The starting design was a 63-residue minibinder, two helices joined by a loop, modelled against a YqgF/RNase H-like domain-containing protein from Candidatus Peregrinibacteria.

Starting binder: SKKKAKKAKKEYIEELKTYLNFIEDFIKDIENASKGNKPSKKYFKILKKSYKEYKKLLKKALN

Target, possibly a single domain of the full protein: MSSPTVLGFDIGTRHTGVAIAFADSGMAVTKDTIDHTSNEELLASIGALVAQHHVKHCILGLPRLPGGEEGGQAAFVRSIGDKLAQKGMKVSYIDERYTTARNSQYDGNAAAACSILTIYLERTKNLT

This is the structural model for those sequences.
């Protein structure tokens, strides 16, 4: 049984980690980090990956403050997600605090994106 | 079954149109960007290639 292709992103101010789960794999793997200096550059890069892999759903890590509040970085991530949604993408968010702790052994950007996507995949499979 | 096939083709055509509009919006954003705000040539090439592929598929689906 296959699942649809999904992209996961760990959005930063200048670097965004990328992961993909291809339709028949059920497993997140890393892709090249997006290096960007503008919102437009980031959005266009995401759009290219979506088009290339026939993606309808993007999973974004949401960097909450330790108390659970959303700060300025979370607002930035949501602004990117809102623009993707306006263009017709389904967008979901995963709390990034727990992904960072689990990925201390990996390359920061890419590993975080994989963890975000892995958590999403586990939740959608209902792995009791 | 004719009804199911007709519905599936209609949904496929709408999906193709959605990706074409999606890609067009990004290409517009790149063309409107000033300075060095453009994505890498790698991603711009992917957008242009994907646009051509979806446009060909849509043309074929519409006859």

Both binder helices lay along a target helix whose exposed face carried the small residues A44, G47, A48 and A51. The binder covered them with F22, I23, F26 and I30 from its first helix and Y43, I46, L47, S50 and Y54 from its second. Its loop sat near the target's E41, while its E15 and D29 formed salt bridges with the target's K56 and K87, respectively. All the structures here were predicted, and every change in binding was computed from them, not measured.

Each candidate was built on the best design so far, the baseline. The first carried Y43→F, in the binder's second helix, where the tyrosine rested against the target's S45 and A48. It came out behind in the prediction. The variant could not be placed reliably on the target, so there were no new contacts to read. The hydroxyl may have suited the polar surroundings of the target's S45, though it had shown no hydrogen bond.

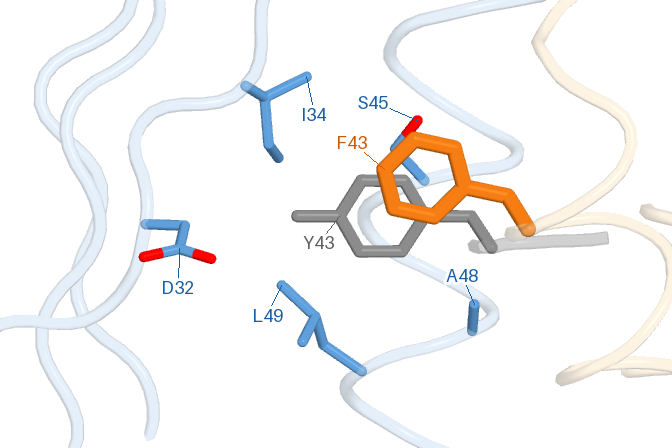
Y43→F laid onto the earlier pose near target residues S45 and A48, with the old side chain gray, the new one orange and the target's residues blue. Here and below, any dashes link polar atoms that lie close in one sampled model; some don't hold up in repeat predictions, and the text doesn't count them.

The next candidate combined A5→S and D25→S in the first helix. A5 had no consistent contact with the target, and D25 lay against the target's K87. The pair was predicted to be strongly advantageous and became the baseline. S25 stayed against K87 and now hydrogen-bonded to it, while S40 in the binder's loop gained backbone and side-chain hydrogen bonds to the target's E41. Position 25 seemed the likelier contributor, being at the interface, but neither substitution was tested alone.

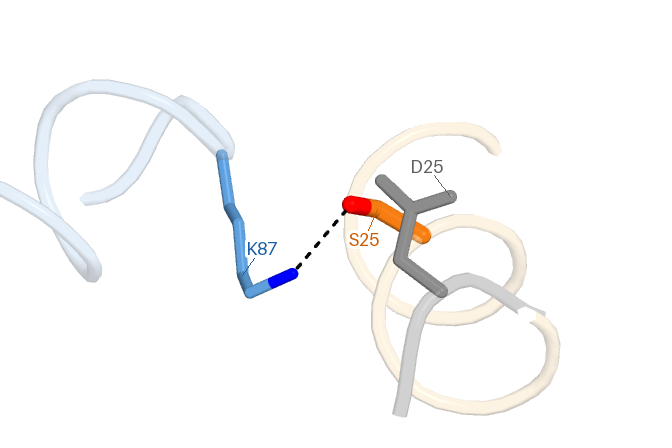
D25→S beside the target's K87.

P39→K replaced a loop proline that nestled against the target's E40, E41 and A44. This was expected to hurt badly, and the proline stayed. The lysine touched E41 and reached the backbone of the target's D35 with a hydrogen bond, but the binder's S40 lost its bonds to E41 and its F22 left the target's G47. New contacts from binder F26 to target L84 and binder A33 to target E40 did not compensate. Proline's rigidity probably held the loop in register, which mattered more than offering a positive charge to nearby glutamates.

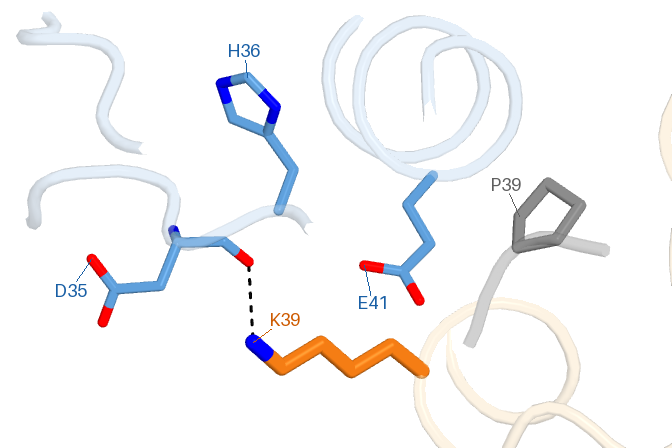
P39→K with target residues D35, H36 and E41, the old binder laid onto the new pose.

In the first helix, Y19→M removed a tyrosine that leaned on the target's H54 and V55 and hydrogen-bonded to their backbone. The candidate came out ahead in the prediction, and M19 was carried forward. The methionine settled against the target's V50, while the binder's I30 lost touch with the target's A44. A flexible, nonpolar chain against valine apparently suited this spot better than a rigid ring, even one making hydrogen bonds.

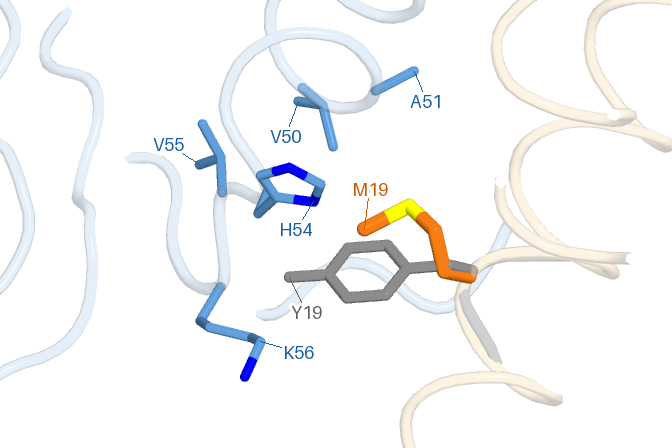
Y19→M among the target's V50, H54 and V55.

F26→L and S40→Y were then tried together. F26, in the first helix, covered the target's L43, A44, G47 and K87, and S40 tied the loop to the target's E41. The combination was predicted to be damaging and was dropped. Leucine kept the phenylalanine's partners except K87, and Y40 lay over the target's E40 and E41, hydrogen-bonding to its S38 and the E41 backbone. The binder's F22, I30 and A33 gained contacts, but its P39 came away from target E40 and A44, and its Y43 from target E41. The cost could have come from the missing ring, the rearranged loop contacts or both.

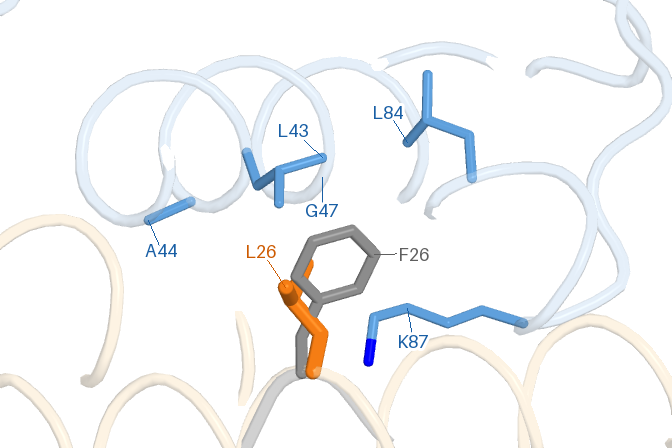
F26→L with the target's L43, A44, G47 and K87.

F22→W enlarged a first-helix ring that sat among the target's G47, V50, K87 and M89. In the prediction it fell far behind the baseline. Tryptophan gave up G47, touched the target's G88 and hydrogen-bonded to the K87 backbone. Over in the binder's loop, P39 lost the target's E40 and A44, and S40 lost its side-chain bond to the target's E41. The indole was plausibly too large for the recess and shifted the binder enough to disturb distant contacts.

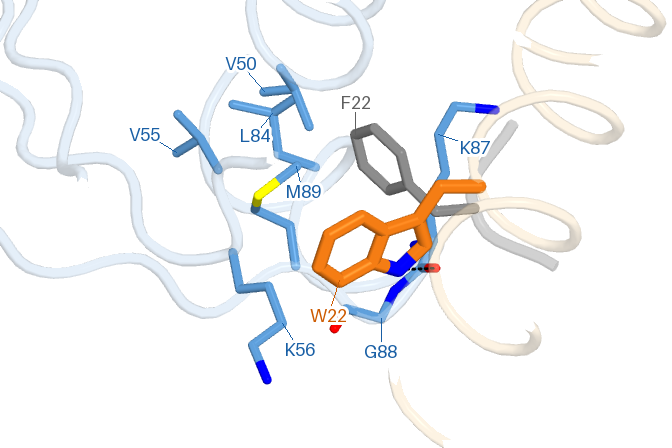
F22→W surrounded by target residues V50, K87, G88 and M89.

F26→Y added only a hydroxyl to the ring lying over the target's L43, A44, G47 and K87. The substitution was expected to hurt, so it was not kept. Tyrosine preserved all those contacts and added a hydrogen bond to the L43 backbone, so the contacts alone did not explain the result. One possibility is that taking the hydroxyl out of water cost more than the bond repaid.

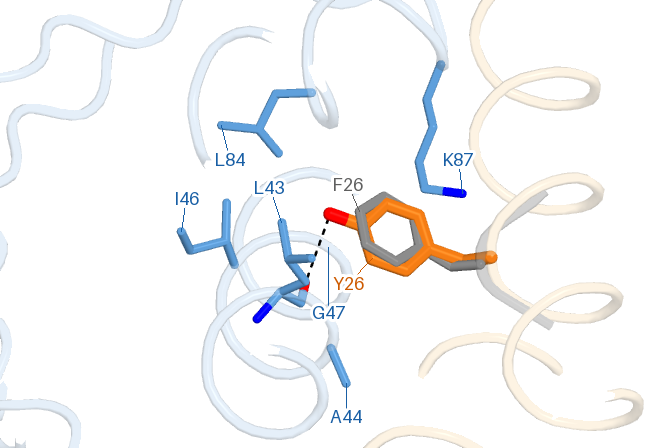
F26→Y against the target's L43, A44, G47 and K87.

S50→M lengthened a second-helix residue that only grazed the target's A51 and Q52. It was predicted to be tolerated, with no real gain, and the baseline stood. Methionine made fuller contact with both residues, but the binder's Y43 slipped off the target's A48. The added packing and the lost packing may simply have cancelled.

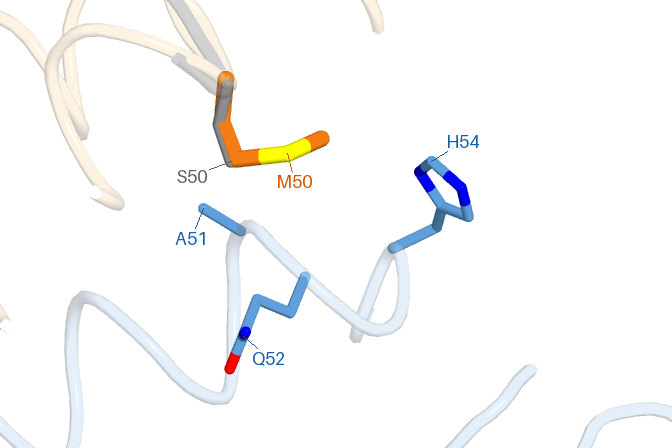
S50→M near the target's A51, Q52 and H54.

Back in the first helix, T18→L changed a threonine that just brushed the target's G88. The prediction was essentially unchanged, and threonine was retained. Leucine found no lasting partner, which suggested that the position lay too far out on the rim for extra hydrophobic surface to be buried.

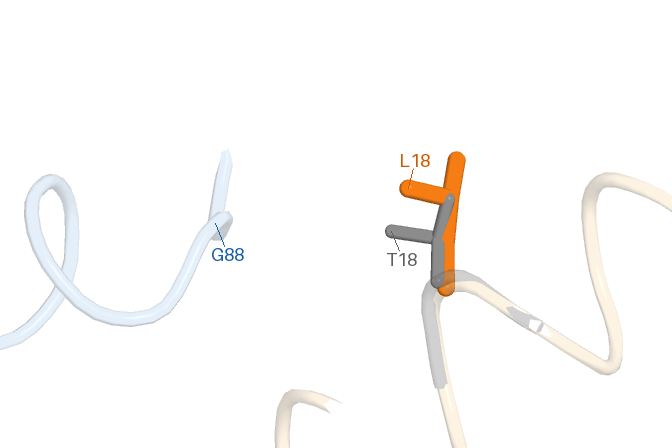
T18→L and the target's G88.

Another candidate altered both helices, with S25→V and I46→L. S25 touched and hydrogen-bonded to the target's K87, and I46 met the target's A48 and Q52. Together they came out behind in the prediction, and neither was adopted. Valine still touched K87 but had no hydroxyl to bond with it, leucine kept only A48, and the binder's Y43 lost its own contact with A48. The missing hydrogen bond and the thinner packing were both reasonable explanations, and the pairing could not separate them.

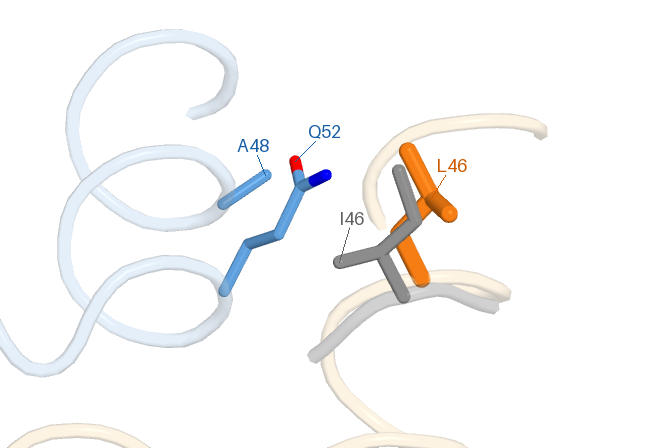
I46→L beside target residues A48 and Q52.

F26→D put a short, acidic side chain in place of the ring that spanned the target's L43, A44, G47 and K87. This was predicted to be severely damaging, and the baseline was kept. No trustworthy bound arrangement emerged. Although the target's K87 was nearby, most of this patch was nonpolar and would probably have buried a carboxylate poorly. Along with the tyrosine result, that pointed to a preference for a wholly hydrophobic side chain.

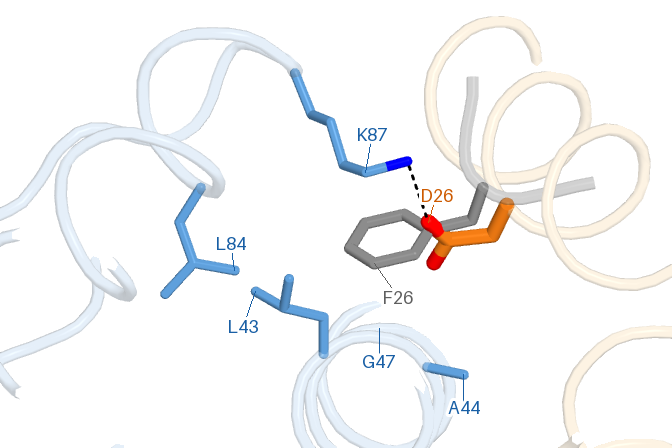
F26→D with target residues L43, A44, G47, L84 and K87.

In the second helix, L47→F replaced a leucine resting on the target's G47 and A48. The substitution was expected to help, and it joined the baseline. Phenylalanine held both contacts and extended to the target's A44, while the binder's F22 picked up the target's L84. Glycine and alanine leave a helix face low and open, and a broad, flat ring likely covered it more completely than leucine had.

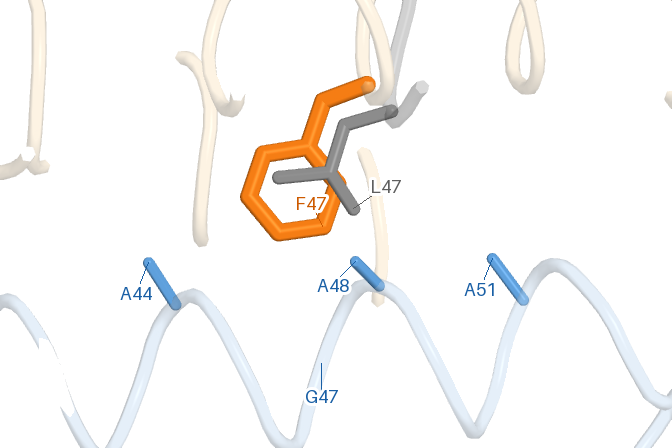
Binder L47→F over the target's A44, G47, A48 and A51.

F22→Y was then paired with S40→A. By now F22 contacted the target's G47, V50, L84, K87 and M89, and S40 still hydrogen-bonded to the target's E41. The prediction put this candidate a long way behind, and it was discarded. Tyrosine lost G47 and L84, and alanine kept only a glancing contact with E41. The binder's P39 and Y43 both left the target's A44, although its I30 returned there. A hydroxyl in a greasy recess and an untethered loop could each have done harm, and their shares remained unknown.

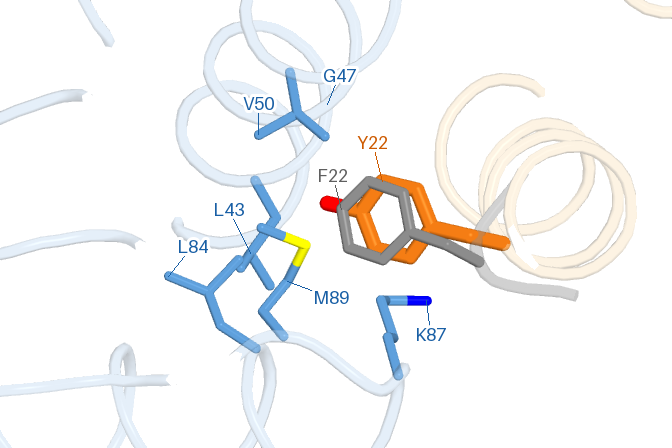
F22→Y among the target's G47, V50, L84, K87 and M89.

F47→K introduced a charge where the binder's ring lay across the target's A44, G47 and A48. It was expected to hurt greatly, and phenylalanine remained. The variant had no dependable placement on the target. Presumably the glycine and alanines offered nothing to offset the burial of a lysine's charge.

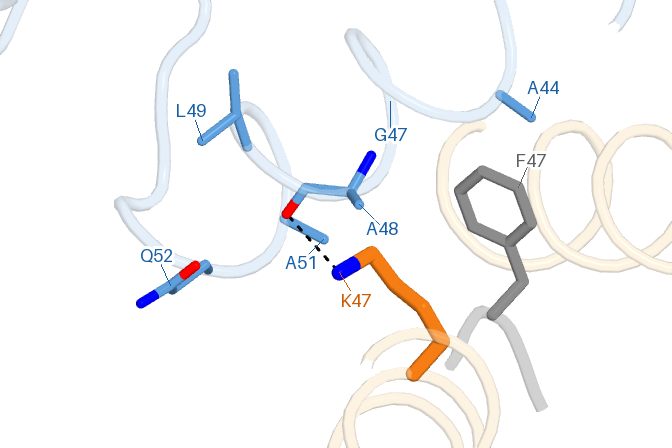
Binder F47→K facing the target's A44, G47, A48 and A51.

E15→K reversed the charge of a first-helix glutamate that lay against the target's K56 in a salt bridge. The candidate came out about level in the prediction, so the baseline kept E15. The salt bridge was gone, and the new lysine scarcely reached K56. That ion pair was probably worth little, as is common at the edge of an interface, where water screens charges and long side chains can move apart.

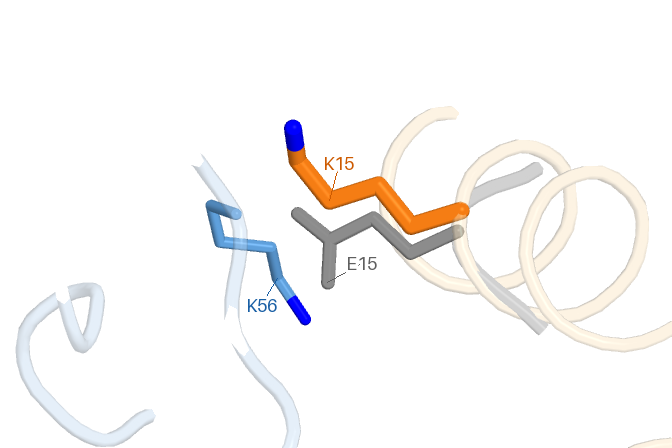
E15→K next to the target's K56.

F47→M exchanged the ring over the target's A44, G47 and A48 for a flexible, nonpolar chain. This was predicted to be damaging and was not carried forward. Methionine touched G47 and A48 but missed A44, just as leucine had. Hydrophobic character seemed to meet only part of the need here, with the breadth of the ring supplying the rest.

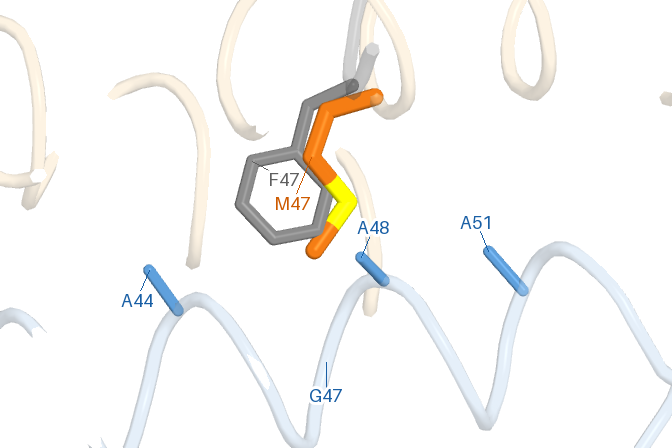
Binder F47→M with target residues A44, G47, A48 and A51.

The best design overall therefore carried A5→S, Y19→M, D25→S and L47→F. It came out far ahead of the starting design in the prediction, with a confidently modelled interface.

Final binder: SKKKSKKAKKEYIEELKTMLNFIESFIKDIENASKGNKPSKKYFKIFKKSYKEYKKLLKKALN

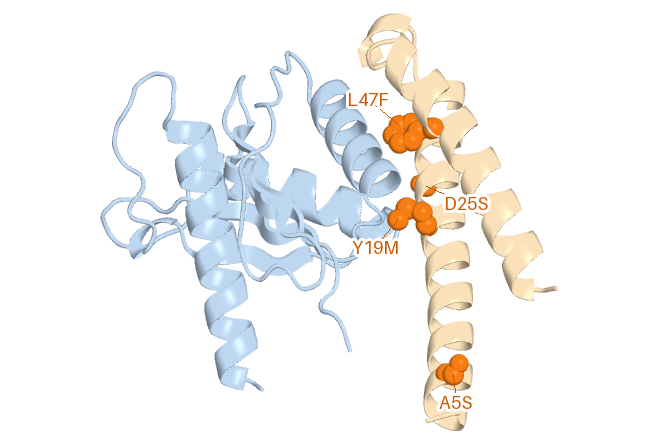
The whole final complex, with the target pale blue, the binder pale orange and the side chains that differ from the start as orange spheres.

Taken together, the predictions favored a binder that covered the target's glycine- and alanine-rich helix face, and the recess beside V50, L84 and M89, with plain aromatic rings. Phenylalanine did best among the residues tried at binder positions 22, 26 and 47. Around that core, they favored methionine at 19 against the target's V50, tyrosine at 43 and proline at 39 in the loop. Serines at 25 and 40, bonding to the target's K87 and E41, belonged to the better designs, though both positions were only changed in pairs. The binder's I23, D29 and Y54 also made contact but were never varied, while the substitutions at 15, 18 and 50 made little difference.

The predictions argued against charge or added hydroxyls in the aromatic core, a larger ring at 22, and changes that pulled the loop away from the target's E40, E41 and A44. A new hydrogen bond was a poor guide by itself, since several losing candidates gained one. The more dependable feature was a close, nonpolar fit over the target's small residues.